Biochemist: The target is a branched-chain amino acid aminotransferase from Bacillales: MKFHLLGEKTKVEIDVLAREYPNSSDYWDGNWVISNVKVEIPGYYVDFNASLRTDDIRDFVNDLKSMNRYLTGKAILKNLESFIHFEGEMDKLGHIDWSGETCYPAGSGAVLTFEFVSNQSYLEDLIKELEDITYVYPVIGES

The starting antibody Fv is: VH: QVQLVQSGAEVKKPGSSVKVSCKASGGTFDQDWIHWVRQAPGQGLEWIGRIFPEYNFINYNQKFKGRATITADKSTSTAYMELSSLRSEDTAVYYCARVDYEGDIRYDYWGQGTLVTVSS VL: QIQLTQSPSSLSASVGDRVTITCSASSSLGKIYWYQQKPGKAPKAWIYYATNLYSGVPSRFSGSGSGTDYTLTISSLQPEDFATYYCQQKKDQLSTFGGGTKVEIK

A model of the two together, with the target as the first chain:
């Protein structure tokens, strides 16, 4: 299941593939998801698999919903393993200023940093993609 | 339920490679992590890496990156760990291990271990 | 990178003694696993999620702790408990073992 961060010359695609421990009901192990990360920017292409968490995705979609409702604020998607860090902030014109970082292998590998802009009209499609993902991959258990 | 059977002991010369096999039975091989752990004589446990066979998703301990290669053959339910450029300090028992869950309860399954001896 | 420090590295104790082994993580991560290993054998899963005993583990064993500091306790040491005990963290993509604590006969 996929969601996208889109700009004029930038495409980030994250494909949530499966739970790492599909038979677990534990908060710690049960909420890891195997995901594919693709980034396309002028002159660079990224394609790697990553361990992400359903709770980080949930927090990201909640940030985006708040930003869309109040027309201000930040949304952050990062992961404990430091594969990715994406941060969007809404400006006074209703544009979202994104900064992105990928690191592969996590914590020690090559780092790609980039920036792009999207507008509020895109934000509803992103929220829908993430809501579909969180419906299939809900946060399970309690910490 | 889950059983892991490893290949037999090996004696290797410095500078060579070794490939240890781990055949799984029971459970769902493609959708479970297979871990590799070693233990040098008189020493503690050292994690080498893991593989999720369905997506060929592999993670290594940074210490072994560049020397260790972990693979899986889904058709035979067999995982492999190959260690290259062997040195005397690579002498160890090499284990494969698998985790399964039943709700909140975790079950660990370990192979019997494979002794690899590196000597000239 | 997460590091697990076990203390002590070894200890000597008599049958009937209370034994406490500690495991400290370099950062707070929630839950720790414990393993028992006897010479020439693969490790055996002993305690999961810091406090829960696996089936067949005697009730004299207990685990406790949270955040960065965890303990394994044996309330009254028995002859079959002489072994090396390892903590492990699996919350990372990387698994990390502590250095082990060898429990020996005094």
């Amino acid at each position: 299941m996929k969601f996208h961060l889109l700009g004029e010359k930038t495409k980030v695609e994250i494909d949530v593939l499966a739970r790492e421990y599909p038979n677990s009901s534990d908060y710690w192990d049960g909420n890891w998801v195997i995901s594919n990360v693709k980034v396309e920017i002028p002159g660079y292409y990224v394609d790697f698999n990553a361990s992400l968490r359903t709770d980080d995705i949930r927090d990201f979609v909640n940030d985006l919903k708040s930003m869309n409702r109040y027309l201000t604020g930040k949304a952050i998607l990062k992961n404990l393993e430091s594969f990715i860090h994406f941060e969007g902030e809404m400006d006074k014109l209703g544009h979202i200023d994104w900064s992105g970082e990928t690191c592969y292998p996590a914590g020690s590998g090559a780092v790609l940093t980039f920036e792009f802009v999207s507008n509020q009209s895109y934000l509803e499609d992103l929220i829908k993609e993430l809501e579909d993902i969180t419906y299939v991959y809900p946060v399970i258990g309690e910490s | 339920q889950v059983q892991l059977v490893q290949s037999g002991a090996e004696v290797k010369k410095p500078g060579s490679s070794v490939k240890v096999s781990c055949k799984a039975s029971g459970g769902t091989f493609d959708q479970d992590w297979i871990h590799w752990v070693r233990q040098a004589p008189g020493q503690g446990l050292e994690w080498i890496g893991r593989i999720f066979p369905e997506y060929n998703f592999i993670n290594y301990n940074q210490k072994f990156k560049g020397r260790a290669t972990i693979t899986a053959d889904k058709s035979t339910s067999t995982a492999y760990m190959e260690l290259s450029s062997l040195r005397s300090e690579d002498t160890a028992v090499y284990y494969c291990a698998r985790v399964d869950y039943e709700g909140d309860i975790r079950y660990d399954y370990w192979g019997q271990g494979t002794l690899v001896t590196v000597s000239s | 990178q997460i590091q697990l420090t076990q203390s002590p590295s070894s200890l000597s104790a008599s049958v009937g003694d209370r034994v406490t082994i500690t495991c400290s993580a370099s950062s707070s991560l929630g839950k720790i696993y414990w393993y028992q290993q006897k010479p020439g054998k693969a490790p055996k899963a002993w305690i999961y999620y810091a406090t829960n005993l696996y089936s067949g583990v005697p009730s004299r064993f207990s685990g406790s702790g949270s955040g960065t500091d965890y303990t394994l306790t044996i309330s009254s040491l028995q002859p079959e408990d002489f072994a090396t005990y390892y903590c492990q963290q699996k919350k990372d993509q990387l698994s990390t073992f502590g250095g082990g604590t060898k429990v020996e006969i005094k």

Structural biologist: All structures and binding outcomes here are computational predictions, not measurements.

Biochemist: Numbering each chain sequentially, the first candidate has heavy-chain (HC) edits Q31R, W33N, R50E and F57V. What happens?

Structural biologist: HC W33 hydrogen-bonds to target E20, HC F57 covers target I34 and N49 through S51, and the other two graze the target. The predicted effect is strongly negative. No reliable pose emerges, perhaps because aromatic packing disappears.

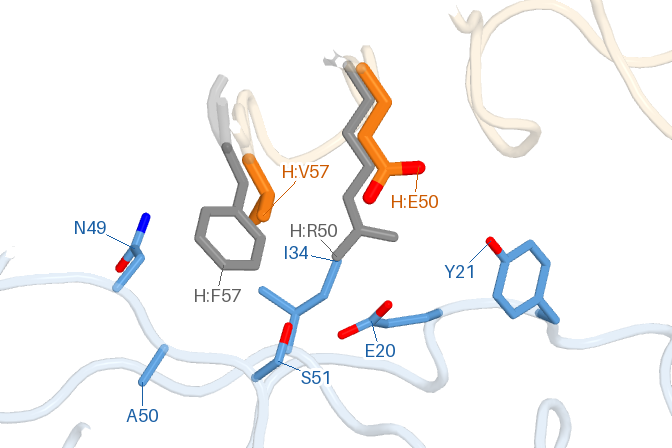
HC F57V and R50E are overlaid on the parent pose near target E20 and I34, with old side chains gray, new ones orange and target residues blue. Each close-up shows one of several predicted models, with close polar atoms joined by dashes; the text goes by what most predictions agree on, which may be fewer bonds.

Biochemist: What about HC F52L, Y101D and G103P with light-chain (LC) K91L?

Structural biologist: HC F52 contacts target E20 and I34, HC Y101 hydrogen-bonds to target D29, and HC G103 pairs with the target backbone at N23 and S25. LC K91 is peripheral. This candidate greatly underperforms in silico, with no dependable pose. Proline, lacking an amide hydrogen, might disrupt the backbone pairing.

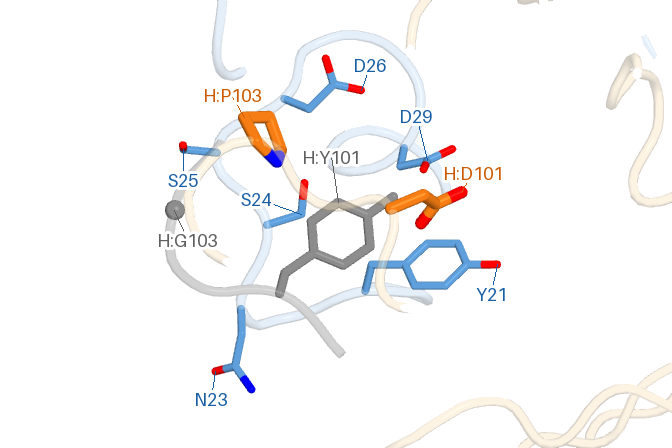
HC Y101D and G103P are overlaid on the parent pose near target N23, S25 and D29.

Biochemist: And LC L29E alone?

Structural biologist: The leucine just brushes target W28 and L80. The predicted effect is positive, and this becomes the parent sequence. The glutamate makes no persistent target contact, so contacts don't explain the gain.

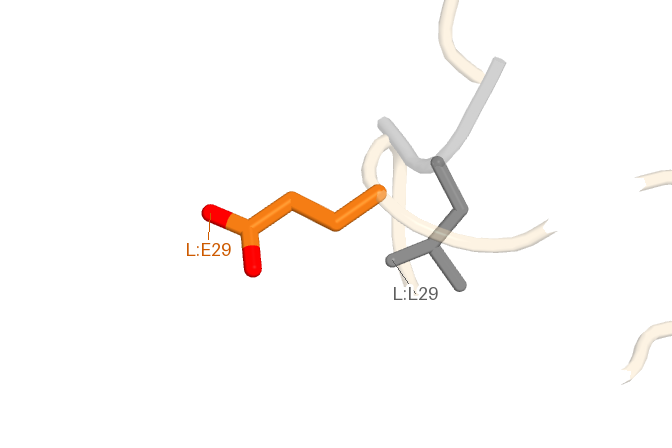
LC L29E is shown with the old binder overlaid on the new pose.

Biochemist: How do HC F57L and LC S95Y fare?

Structural biologist: HC F57 lies against target I34, N49 and A50, while LC S95 has no regular partner. The pair outperforms the parent sequence in silico and is carried forward. HC L57 retains target I34 and N49, LC Y95 stays unengaged, and LC D92 gains contacts with target S82 and A106. Neither edit can take sole credit.

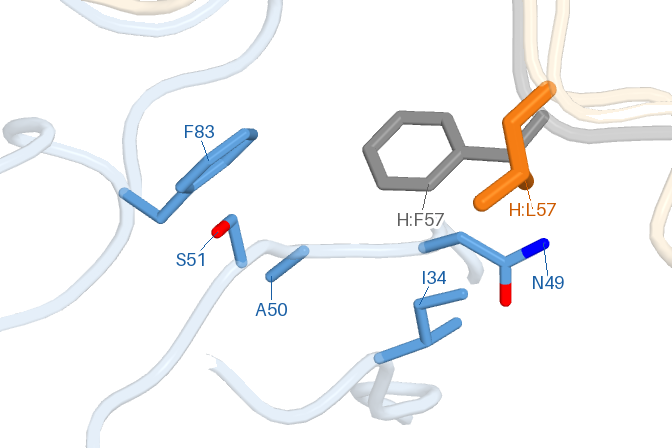
HC F57L appears beside target I34, N49 and A50.

Biochemist: What about HC L57Y with LC D92Y?

Structural biologist: HC L57 touches target I34 and N49. LC D92 hydrogen-bonds to target S82 and sits near the like-charged target E81. The predicted effect is roughly neutral, so the parent sequence stays. HC Y57 adds hydrogen bonds to target S51, while LC Y92 rests against target E81 but loses the S82 bond. Gains and losses may cancel.

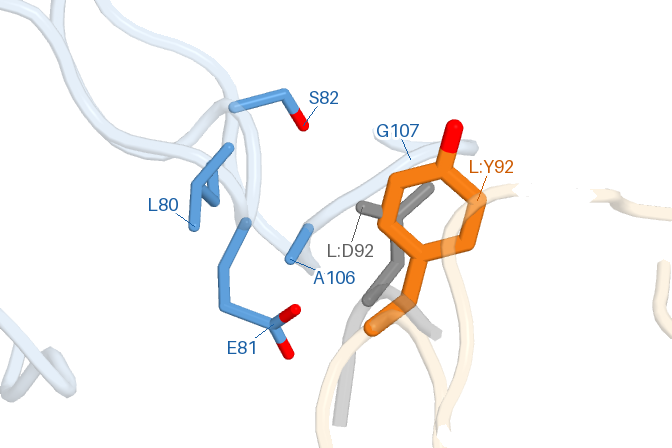
LC D92Y appears beside target E81, S82 and A106.

Biochemist: And LC D92Y by itself?

Structural biologist: The aspartate has that same bond to target S82, and also touches A106 and G107. Replacing it has a large negative predicted effect. The tyrosine makes the same contacts as in the previous candidate, suggesting that HC Y57 compensates for it there.

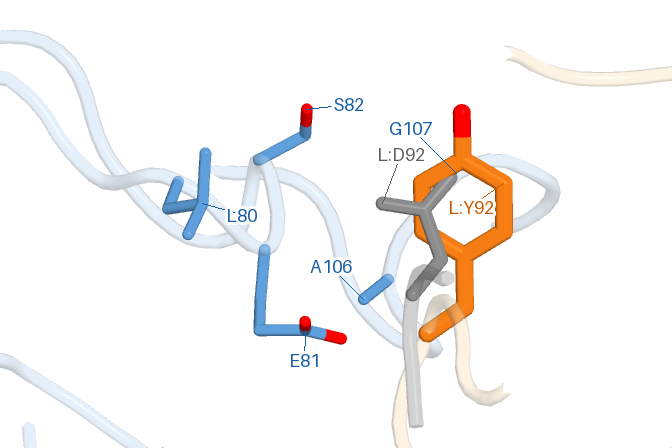
LC D92Y is shown among target E81, S82, A106 and G107.

Biochemist: What comes of HC Y101N and R106G with LC D92N and Q93R?

Structural biologist: HC Y101 and R106 hold target D29 through a hydrogen bond and a salt bridge, while LC D92 and Q93 engage target E81 through F83. In silico, this underperforms badly. The pose changes, with LC N92 reaching target W28 and W32, and LC R93 pairing with target E20 and E81. These contacts apparently cannot replace the lost ones.

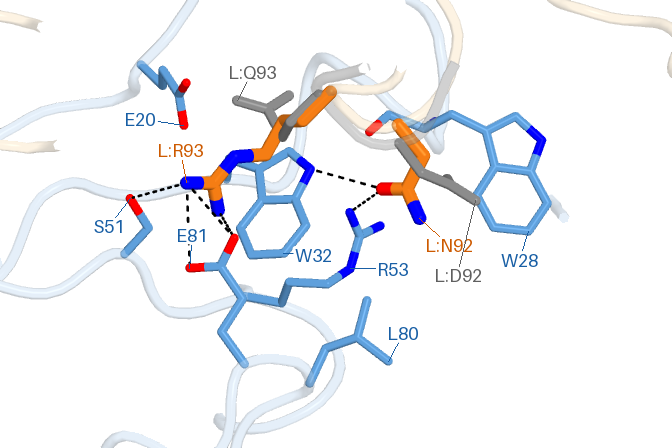
LC D92N and Q93R appear near target E20, W32 and E81, with the old binder overlaid on the new pose.

Biochemist: And HC F52R, Y55S and D100G with LC Y49H?

Structural biologist: HC F52 and Y55 share target I34, HC D100 skims target N23, and LC Y49 hydrogen-bonds to target D29 and W32. The predicted effect is sharply negative. In a shifted pose, HC R52 bonds to the target backbone at R19 and E20, HC S55 and G100 are disengaged, and LC H49 loses target W32. Reduced hydrophobic coverage may contribute.

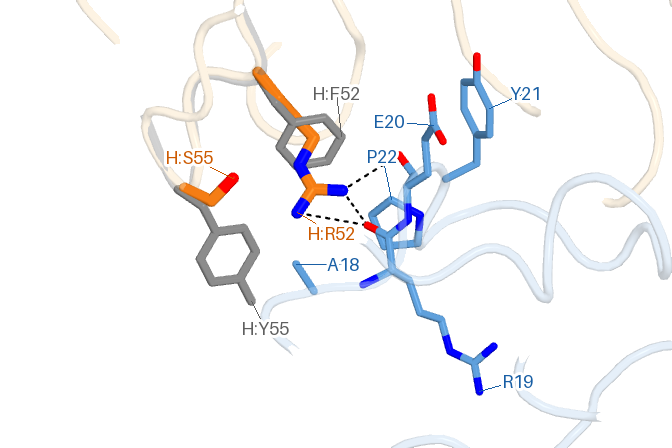
HC F52R and Y55S appear near target R19, E20 and P22, with the old binder overlaid on the new pose.

Biochemist: What does LC K90E do?

Structural biologist: The lysine only grazes target W32 and E81. The candidate underperforms by a wide margin in silico. The glutamate finds no lasting partner, and LC D92 loses its bonds to target E81 and S82. This acidic surface probably repels the added negative charge.

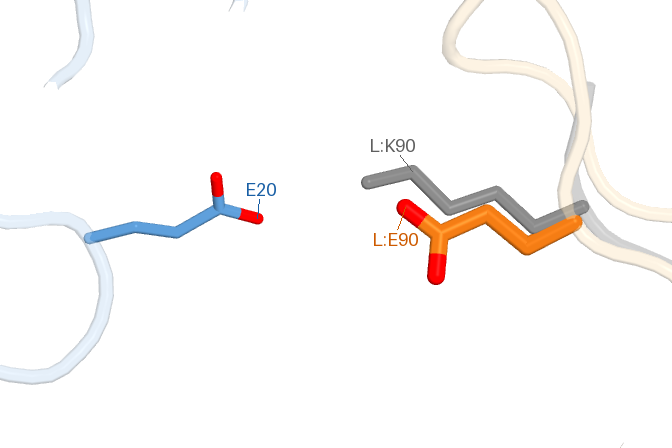
LC K90E appears near target E20, with the old binder overlaid on the new pose.

Biochemist: How about HC W33F?

Structural biologist: The tryptophan lies against target E20 and Y21, hydrogen-bonding to E20. The predicted effect is negative, and large. Phenylalanine touches target E20 and I34 but loses Y21 and the hydrogen bond, suggesting that the indole's size and NH donor matter.

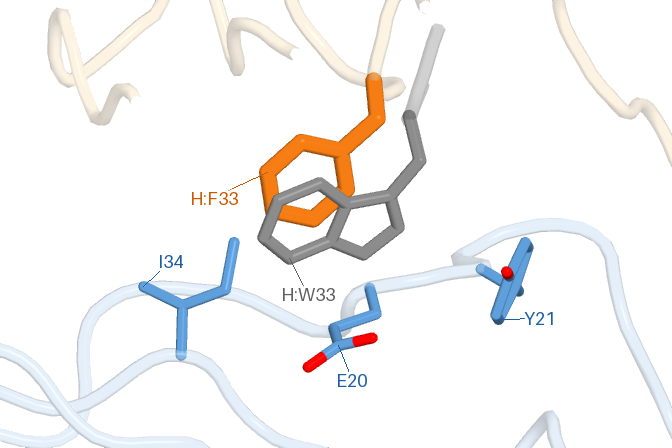
HC W33F appears with target E20, Y21 and I34.

Biochemist: And HC W33Y, F52T and Y55M with LC N52D?

Structural biologist: Those HC aromatics cover target L17, A18, E20, Y21 and I34, while LC N52 hardly reaches target W28. This candidate underperforms heavily in silico. No convincing pose forms, possibly because the whole aromatic cluster changes at once.

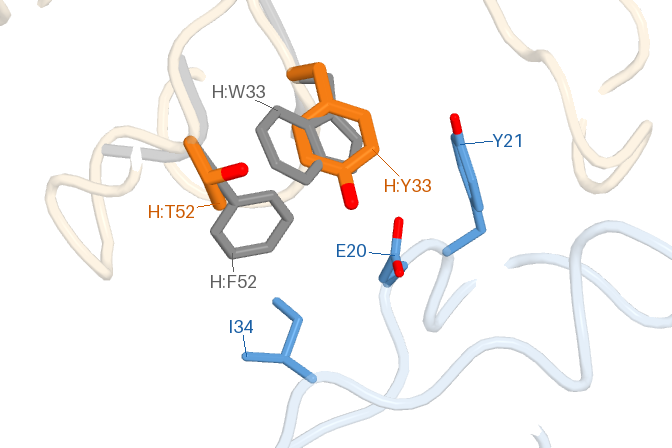
HC W33Y and F52T are overlaid on the parent pose near target E20, Y21 and I34.

Biochemist: What about LC K90D and Q93L?

Structural biologist: LC K90 lightly contacts target W32 and E81, while LC Q93 hydrogen-bonds to target E81 and touches F83. The predicted effect is strongly negative, and the pose is uncertain. An acid at LC 90 is again a plausible cause, though the glutamine's loss could also matter.

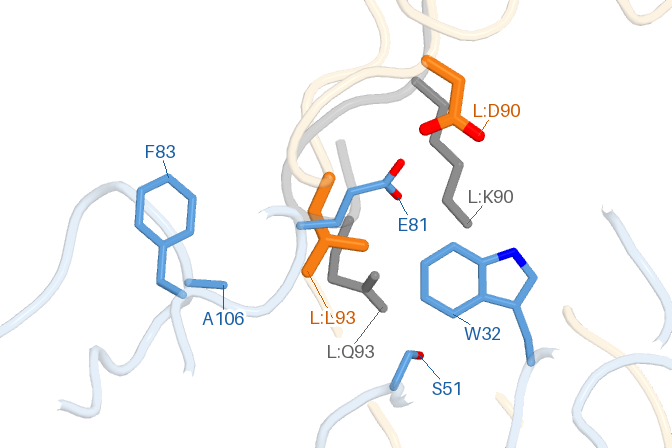
LC K90D and Q93L appear with target W32, E81 and F83.

Biochemist: How do HC Y55L, L57Y and I58L fare with LC D92Y?

Structural biologist: HC Y55 covers target L17, A18 and I34, HC L57 meets target I34 and N49, HC I58 has no stable contact, and LC D92 bonds to target E81 and S82. This outperforms the parent sequence in silico and replaces it.

HC L55 keeps only target L17. HC Y57 spreads across target L17, I34, S35 and N49, hydrogen-bonding to the backbone of S35 and A50. The HC L58 backbone bonds to target N49, and LC Y92 lies against target E81, A106 and G107. Since the two tyrosines together are neutral, the added leucines apparently tip the balance, perhaps by letting HC Y57 settle differently.

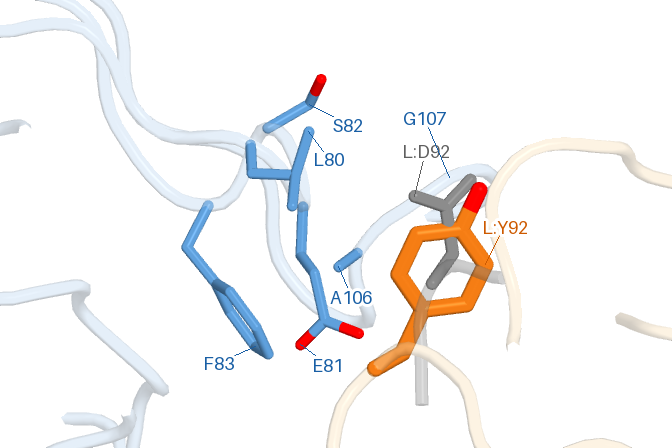
LC D92Y is shown beside target E81, A106 and G107.

Biochemist: And HC Y101E with LC Y33F?

Structural biologist: HC Y101 contacts target Y21, N23 and S24 and hydrogen-bonds to D29, which LC Y33 just brushes. The predicted effect is negative. Neither replacement keeps a consistent contact, and putting an acid near target D29 in place of a ring is a likely cost.

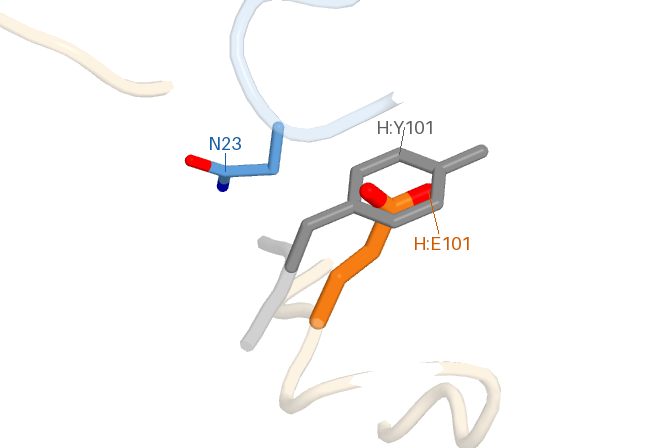
HC Y101E appears near target N23, with the old binder overlaid on the new pose.

Biochemist: Which design is best overall?

Structural biologist: The one carrying HC Y55L, F57Y and I58L with LC L29E, D92Y and S95Y. It far outperforms the start in silico, with a confidently predicted interface: VH: QVQLVQSGAEVKKPGSSVKVSCKASGGTFDQDWIHWVRQAPGQGLEWIGRIFPELNYLNYNQKFKGRATITADKSTSTAYMELSSLRSEDTAVYYCARVDYEGDIRYDYWGQGTLVTVSS VL: QIQLTQSPSSLSASVGDRVTITCSASSSEGKIYWYQQKPGKAPKAWIYYATNLYSGVPSRFSGSGSGTDYTLTISSLQPEDFATYYCQQKKYQLYTFGGGTKVEIK

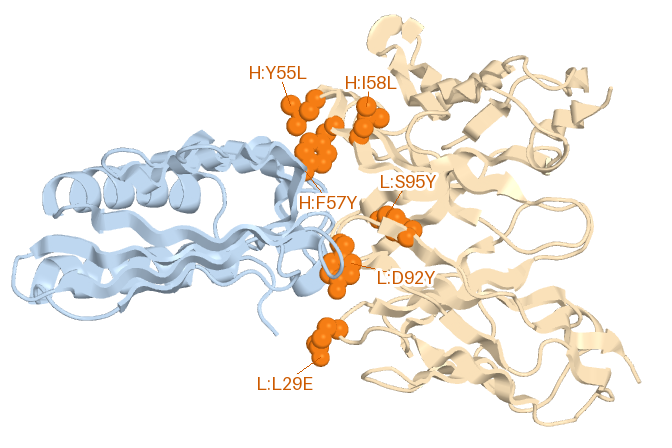
The final complex shows the target in pale blue and the binder in pale orange, with side chains changed from the start as orange spheres.

Biochemist: What does this target want from a binder?

Structural biologist: The predictions favor aromatics that combine packing with hydrogen bonds: HC W33 at target E20 and Y21, HC Y57 around target I34 and N49, and HC Y101 and LC Y49 at target D29. The best design also keeps HC F52 against target I34 and HC G103 paired with the target S25 backbone. Positive charges appear to suit the acidic surface, with HC R50 and LC K90 at target E20, and HC R106 at target D29.

The predictions disfavor acids at LC 90, phenylalanine at HC 33, and LC Y92 without HC Y57, a pair that does best alongside HC L55 and L58. Among the retained residues, single edits support only HC W33 and LC K90; the case for the others rests on modelled contacts and combined edits.